The target is stress response regulator protein 1 from Clavispora lusitaniae.

Target sequence: MIVTPVSEVEGEFFKTWSPSMKSTSSNSCNSKNHIDTRDINSFYPSPVEDSEAFIPNNQPYSFLLVDDNEINLRIFRRMLLKLFPNASVRTVQESASVEISHRTLSHYHLIFLDIEMPIVTGTEIASKVRSSRELDQVGLIAVTTKYLCADLELYEKLGFDFTFRKPVEYPTNYILQKIEQVLQTRCGGRV

Starting minibinder sequence: SMEELRRIRKNMDSMTIEQREELMRRFVDAYEELVEELGERAPFEEFMRDNAELFRLFYRRKEEARQ

A model of the two together, with the target as the first chain:
């Protein structure tokens, strides 16, 4: 019998995930623009299976996802469409194919970047985007397994507006809130 | 069932990275079929919760292989 993913294991997943929040207990890392320890600590989910309702954002934002793993692209795209039902979401599996120019990137409101990718890394892309004033209104969010304090400090210095840790297991309303904060900062929430 | 989920978890520890990736692909395929049937009502949060353990194990093993 093939069992669809069911909620029987959900409490175990959330319980095992919470140690990442406690990893800040001995080493505080605060990036002024990316991570707030109060945000991280408030991120401990309750054991409620359908945590906190959210109201989808119906604005037709344009998003770009860059990650060398097909599975990550598909899951994150579906998460984005749940949060932003009217968004346009483009995916790129090969980071080297991304042309860094006003012509190709200026219509995206947010670019979500994996960091560790072959040939061209997410930090290299971010550096190029942030070296162009024509792209200052484009938000950059890192989605990465590299999530140490030094990593987060680097991402902030390179101009990432926020960083999500992989696997992305945050409560849905938290993800929406952080994305909306970046959109507000970079483009005033406008489409 | 709980017994079936315990068996899946046990098997995940013995799987190669490629086998775990294929299992995850199958779950994503199944979810996308639900999206085709249910649209906005597809249960994304339940899907993420139910597969979070597999994703944690996949990322942990991938990181170990790089070292």
């Amino acid at each position: 019998m093939i069992v669809t993913p069911v909620s029987e294991v959900e409490g175990e997943f959330f319980k095992t995930w919470s140690p990442s929040m406690k990893s800040t207990s001995s080493n505080s890392c605060n990036s002024k623009n990316h991570i707030d320890t109060r945000d991280i600590n408030s991120f401990y989910p309750s054991p409620v299976e359908d945590s906190e309702a959210f109201i989808p954002n119906n604005q037709p934002y344009s998003f770009l996802l860059v990650d060398d793993n097909e599975i990550n692209l598909r899951i994150f795209r579906r998460m984005l469409l749940k949060l932003f039902p009217n968004a346009s979401v483009r995916t790129v599996q090969e980071s080297a194919s991304v042309e860094i120019s006003h012509r190709t990137l200026s219509h995206y409101h947010l670019i979500f970047l994996d960091i560790e990718m072959p040939i061209v890394t997410g930090t290299e892309i971010a550096s190029k985007v942030r070296s162009s004033r024509e792209l200052d209104q484009v938000g950059l969010i890192a989605v990465t397994t590299k999530y140490l304090c030094a990593d987060l400090e680097l991402y902030e210095k390179l101009g990432f507006d926020f960083t999500f840790r992989k696997p992305v297991e945050y409560p849905t309303n938290y993800i929406l809130q952080k994305i909306e904060q970046v959109l507000q900062t970079r483009c005033g929430g406008r489409v | 069932s709980m017994e079936e989920l315990r068996r899946i978890r046990k098997n995940m520890d013995s799987m190669t990275i490629e086998q775990r990736e294929e299992l995850m692909r199958r779950f994503v395929d199944a979810y996308e079929e639900l999206v085709e049937e249910l649209g906005e009502r597809a249960p994304f949060e339940e899907f993420m919760r139910d597969n979070a353990e597999l994703f944690r194990l996949f990322y942990r093993r991938k990181e170990e292989a790089r070292q």

All structures, and all judgments of whether binding rises, falls or holds, are computed rather than measured.

The first mutant of the binder has isoleucine in place of Arg25, glutamate in place of Val28 and asparagine in place of Glu46. Arg25 forms a salt bridge with target Glu70, Val28 rests against target Arg74 and Ile75, and Glu46 has no stable contact. The combination is predicted to be a heavy loss for binding. No reliable bound arrangement emerges, possibly because a charge at position 28 suits hydrophobic target Ile75 poorly.

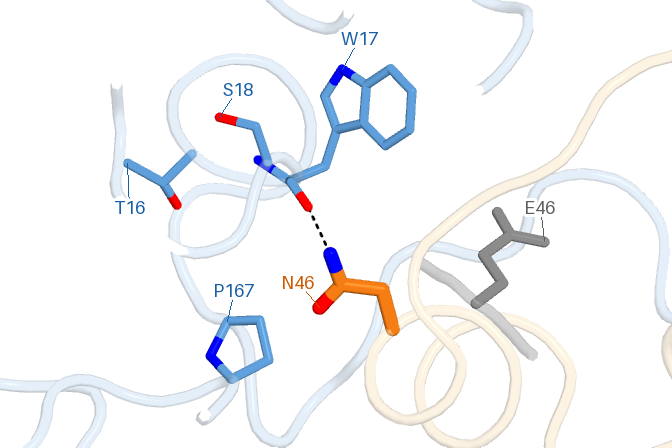
Asparagine (orange) in place of Glu46 (gray, overlaid on the new pose), with target Thr16, Trp17, Ser18 and Pro167 in blue. Each close-up shows one of several predicted models, with close polar atoms joined by dashes; the text follows the consensus of the predictions, so the two can differ.

The next mutant has histidine in place of Leu5, tyrosine in place of Arg56 and histidine in place of Arg66. Leu5 lacks a target partner, Arg56 touches target Trp17 and pairs with Glu169, and Arg66 pairs with target Glu116. The computed verdict is impaired binding. The binder shifts, His5 and Tyr56 meet the target's aromatic stretch from Phe13 to Trp17, and both salt bridges disappear. These new contacts apparently fail to repay the losses, which include packing on target Ile71 and Arg78.

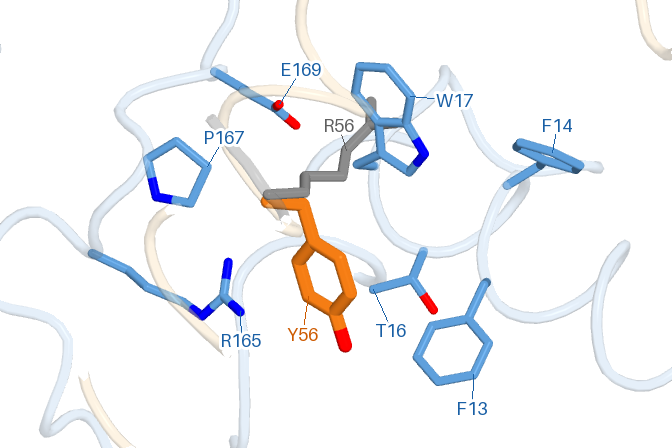
Tyrosine in place of Arg56, with target Phe13, Thr16, Trp17 and Glu169.

Another mutant has asparagine in place of Arg25, tyrosine in place of Glu45 and valine in place of Arg56, replacing polar links to target Glu70, Thr172 and Glu169, respectively. It is predicted to bind about as well as the current lead, still the starting design. Asn25 hydrogen-bonds to target Arg74, Val56 touches target Pro167, and Tyr45 reaches a patch including target Tyr170 and Pro171. Gains and losses seem to cancel.

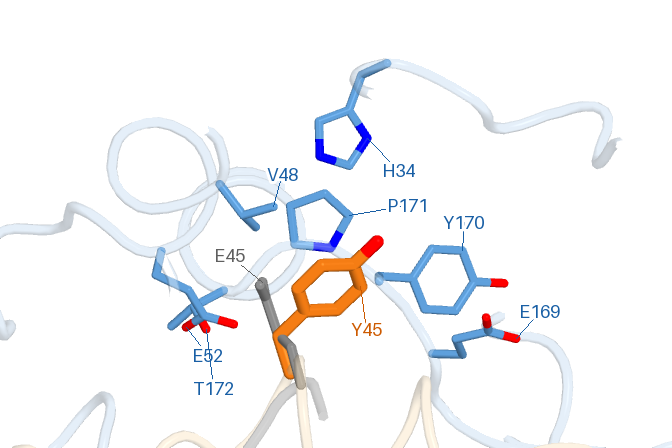
Tyrosine in place of Glu45, overlaid, with target Glu52, Tyr170, Pro171 and Thr172.

The fourth mutant has proline in place of Glu40, tryptophan in place of Phe44, glycine in place of Glu45 and glutamate in place of Tyr59. Glu40 hydrogen-bonds through its backbone to target Lys82, while Glu45 and Tyr59 bond to target Thr172 and Asn72. Phe44 lies against target Arg78, Met79 and Lys82. In the model, this looks like a far worse binder, with no dependable placement. Proline in the loop and glycine in the third helix may disturb the backbone, although neither is tested alone.

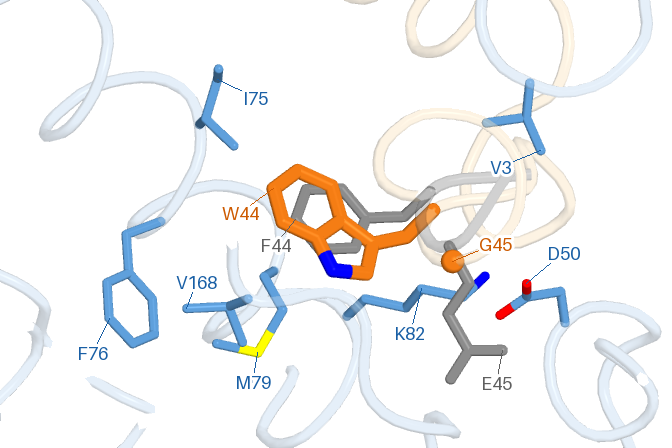
Tryptophan in place of Phe44 and glycine in place of Glu45, overlaid, with target Ile75, Met79 and Lys82.

Next come tyrosine in place of Val28, tyrosine in place of Glu45 and tryptophan in place of Glu53. Val28 touches target Arg74 and Ile75, Glu45 bonds to target Thr172, and Glu53 has no regular partner. The set counts as a large predicted setback. Its contacts cannot be assigned with confidence, but a ring may be too bulky for the space valine fills.

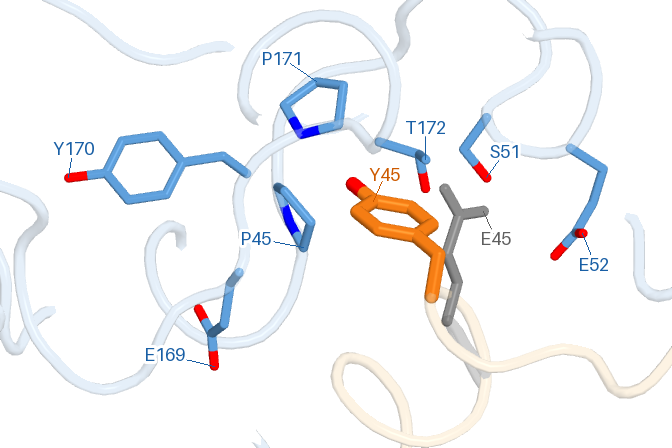
Tyrosine in place of Glu45, overlaid, with target Glu169, Tyr170, Pro171 and Thr172.

The sixth mutant has alanine in place of Glu3, tyrosine in place of Leu38, tryptophan in place of Phe44 and serine in place of Ala52. Only Phe44 and Ala52 contact the target, around its Met79 and Glu169, respectively. The modelled verdict is equivalent binding. Trp44 keeps the old ring's partners and bonds to target Thr172, and Ser52 adds target Pro167. Packing lost elsewhere on target Ile75 and Arg78 may offset this.

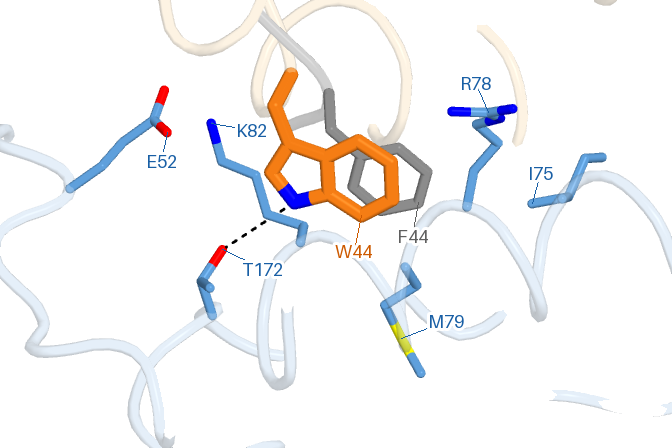
Tryptophan in place of Phe44, overlaid, with target Arg78, Met79, Lys82 and Thr172.

The following mutant has leucine in place of Glu4, aspartate in place of Val28 and methionine in place of Arg49. Only Val28, beside target Arg74 and Ile75, is an interface residue. Binding is expected to be much weaker than for the current lead. The binder finds no convincing pose, again suggesting that position 28 tolerates a carboxylate poorly.

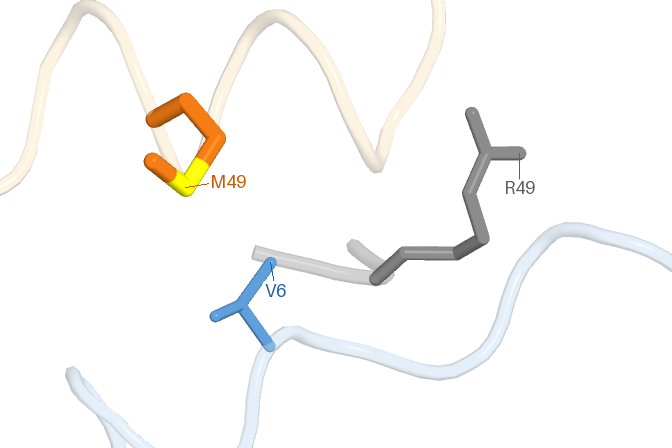
Methionine in place of Arg49, overlaid, with target Val6.

The eighth mutant has tyrosine in place of Glu32, alanine in place of the noncontacting Glu53 and leucine in place of Phe55. Glu32 pairs with target Arg74 and Arg78, and Phe55 spans target Ile71, Ile75 and Pro167. Computationally, it looks like a worse binder. Tyr32 retains only target Arg74, Ala53 meets target Phe14 and Trp17, and Leu55 reaches only target Pro167. Reduced hydrophobic coverage at position 55 may contribute, perhaps alongside the lost salt bridges.

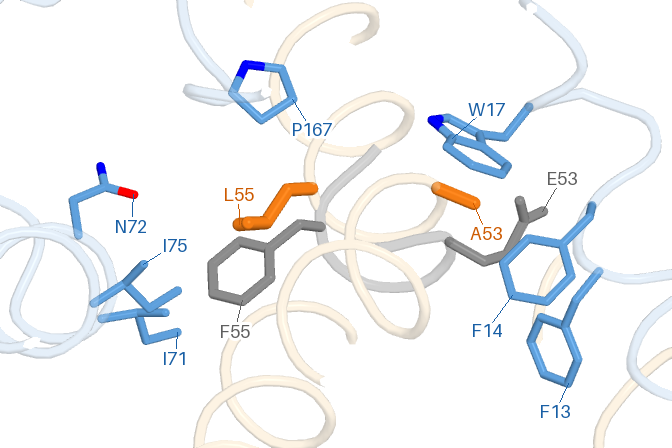
Leucine in place of Phe55 and alanine in place of Glu53, with target Trp17, Ile71, Ile75 and Pro167.

Another mutant combines glutamate in place of Val28, phenylalanine in place of Glu46, tyrosine in place of Arg49 and arginine in place of Ala52. Val28 touches target Arg74 and Ile75, Ala52 touches target Glu169, and the others make no lasting contact. The prediction marks this as a major loss. No trustworthy complex forms, and the charge at position 28 is again a suspect.

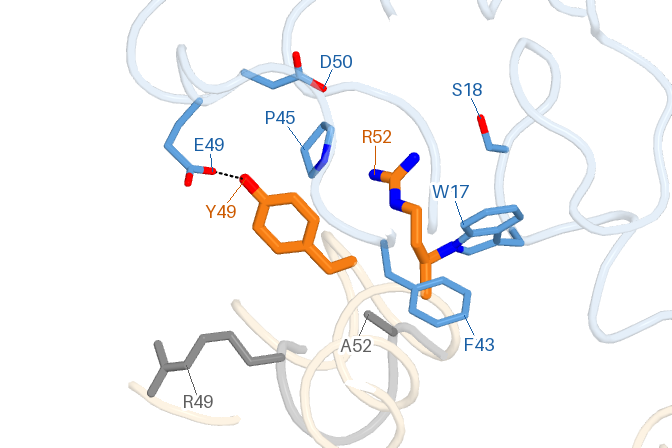
Tyrosine in place of Arg49 and arginine in place of Ala52, overlaid, with target Trp17, Phe43, Glu49 and Asp50.

The tenth mutant has tyrosine in place of Asp29, phenylalanine in place of Ala52 and leucine in place of Arg56. Asp29 pairs with target Arg74, and the other two contact target Glu169. The computed verdict is severely impaired binding. With the pose uncertain, the removal of salt bridges and crowding at position 52 are only possible causes.

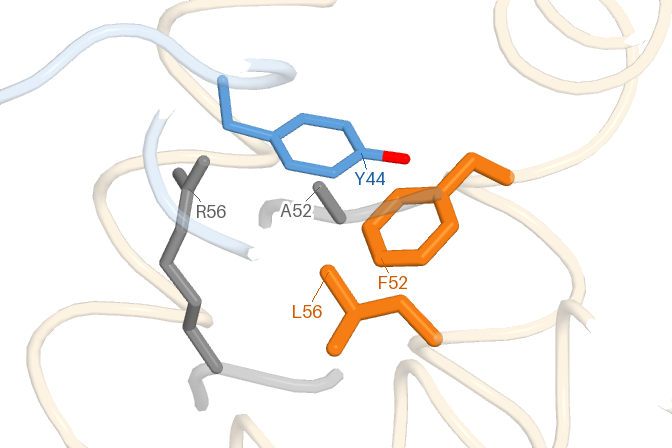
Leucine in place of Arg56 and phenylalanine in place of Ala52, overlaid, with target Tyr44.

The next mutant has arginine in place of the noncontacting Lys10, tryptophan in place of Phe44 and tyrosine in place of Phe55. Phe44 lies on target Arg78, Met79 and Lys82, and Phe55 on target Ile71, Ile75 and Pro167. It is predicted to bind slightly more tightly and becomes the current lead. Trp44 extends to target Ile75, while Tyr55 leaves target Ile71 and hydrogen-bonds to the backbone of target Val168. Either ring may help by adding reach while remaining aromatic.

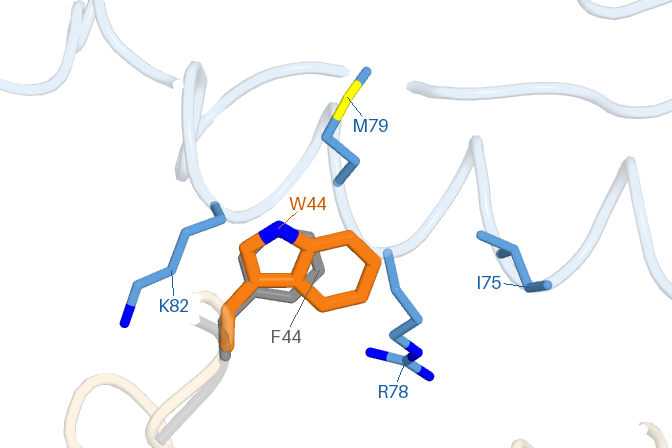
Tryptophan in place of Phe44, overlaid, with target Ile75, Arg78, Met79 and Lys82.

Onto this lead come glutamate in place of Ile8, glycine in place of Asp13 and leucine in place of Arg20. None of the original residues consistently touches the target. The mutant looks like a far better binder in the model, and all three mutations are carried forward. The pose shifts, but the new residues also lack stable contacts, so direct interactions do not explain the gain. An effect on the binder's own fold is possible.

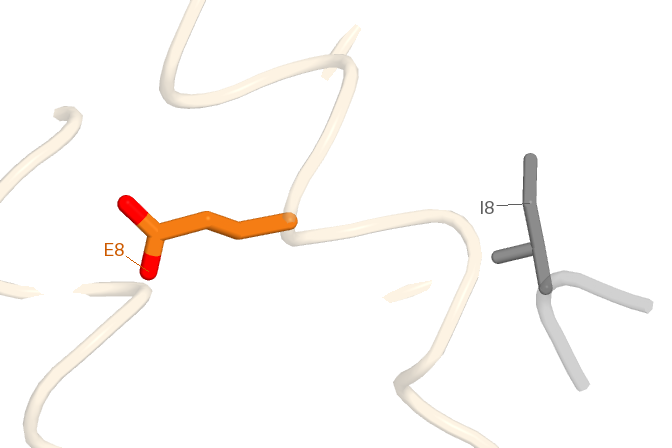
Glutamate in place of Ile8, overlaid, with no target residue near enough to draw.

The thirteenth mutant has glutamate in place of Leu34, arginine in place of Asn51 and serine in place of Ala52, all at positions without persistent target contacts in the current lead. It counts as a predicted loss. Arg51 meets target Ile75 and Ser52 bonds to target Glu169, while binder Phe47 and Tyr55 lose that isoleucine. A charged side chain may be a poor substitute for rings on this hydrophobic spot.

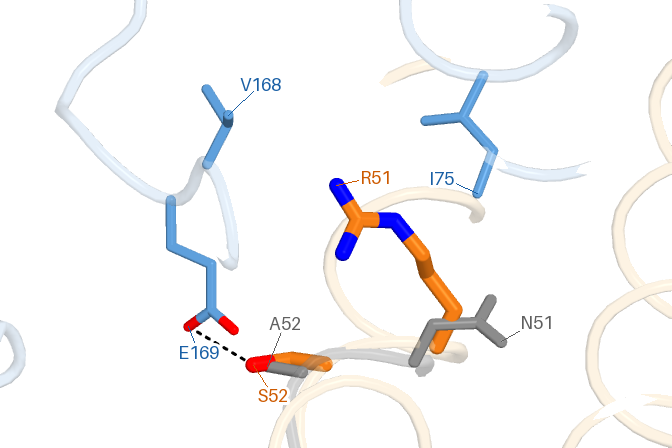
Arginine in place of Asn51 and serine in place of Ala52, with target Ile75, Val168 and Glu169.

Next are tryptophan in place of Glu32, tryptophan in place of Met48 and methionine in place of Tyr59. Glu32 pairs with target Arg74 and Arg78, Met48 grazes target Ile75 and Val168, and Tyr59 bonds to target Asn72. The modelled verdict is equivalent binding, and the lead stays. Trp32 lies on target Arg78 and Lys82, and Trp48 covers target Ile75 and Pro167 through Glu169. This packing may balance the lost salt bridges and the faint contact made by Met59.

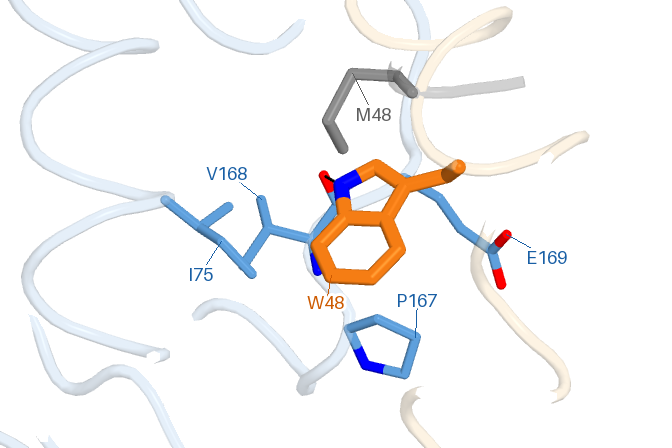
Tryptophan in place of Met48, with target Ile75, Pro167, Val168 and Glu169.

Another mutant has glycine in place of Ser14, glycine in place of Arg41, phenylalanine in place of Asn51 and glutamate in place of Tyr59. Only Tyr59 engages the target, at its Asn72, Thr145, Lys166 and Pro167. The mutant is expected to bind more tightly than the current lead and replaces it. Phe51 covers target Ile71 and Ile75, Glu59 keeps only target Thr145, and Tyr55 trades target Ile75 for Thr145. Burial of the isoleucines plausibly helps, though no mutation is isolated.

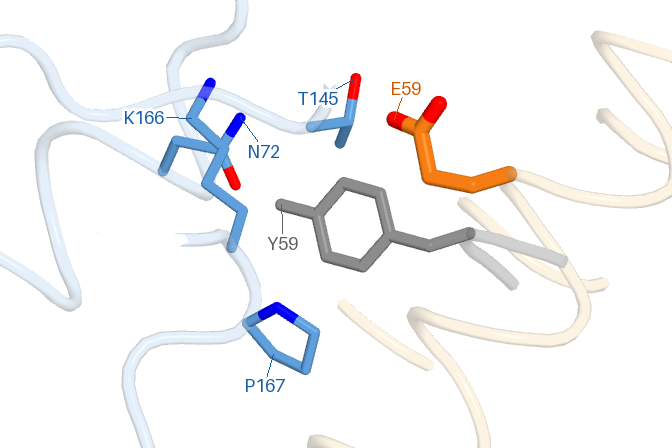
Glutamate in place of Tyr59, with target Asn72, Thr145, Lys166 and Pro167.

This mutant is the best overall, predicted to bind far better than the starting design: SMEELRRERRNMGGMTIEQLEELMRRFVDAYEELVEELGEGAPWEEFMRDFAELYRLFERRKEEARQ

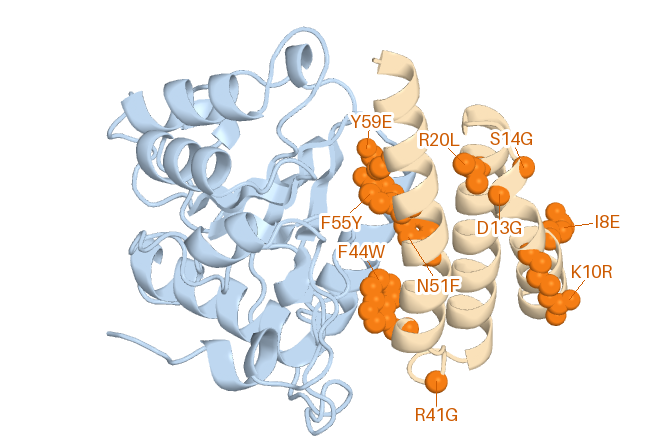
The final complex, with the target pale blue, the binder pale orange and side chains that differ from the start as orange spheres.

The predictions favor a binder that covers target Ile71 and Ile75 with hydrophobic side chains, here Met24, Val28, Phe47 and Phe51. They also favor aromatic rings at binder position 44, against target Arg78, Met79 and Lys82, and at position 55, against target Pro167. Complementary charges surround this core: Asp29 and Glu32 face target Arg74, Arg25 faces target Glu70, and Arg56 faces target Glu169, although some of these pairs can be traded for packing. Binder position 59 need not be aromatic, and mutations away from the interface can matter greatly.

Judging from combined mutations, the predictions disfavor acidic or bulky residues at binder position 28 most consistently. More tentatively, they disfavor large residues at 52, arginine at 51, leucine at 55, and proline at 40 together with glycine at 45.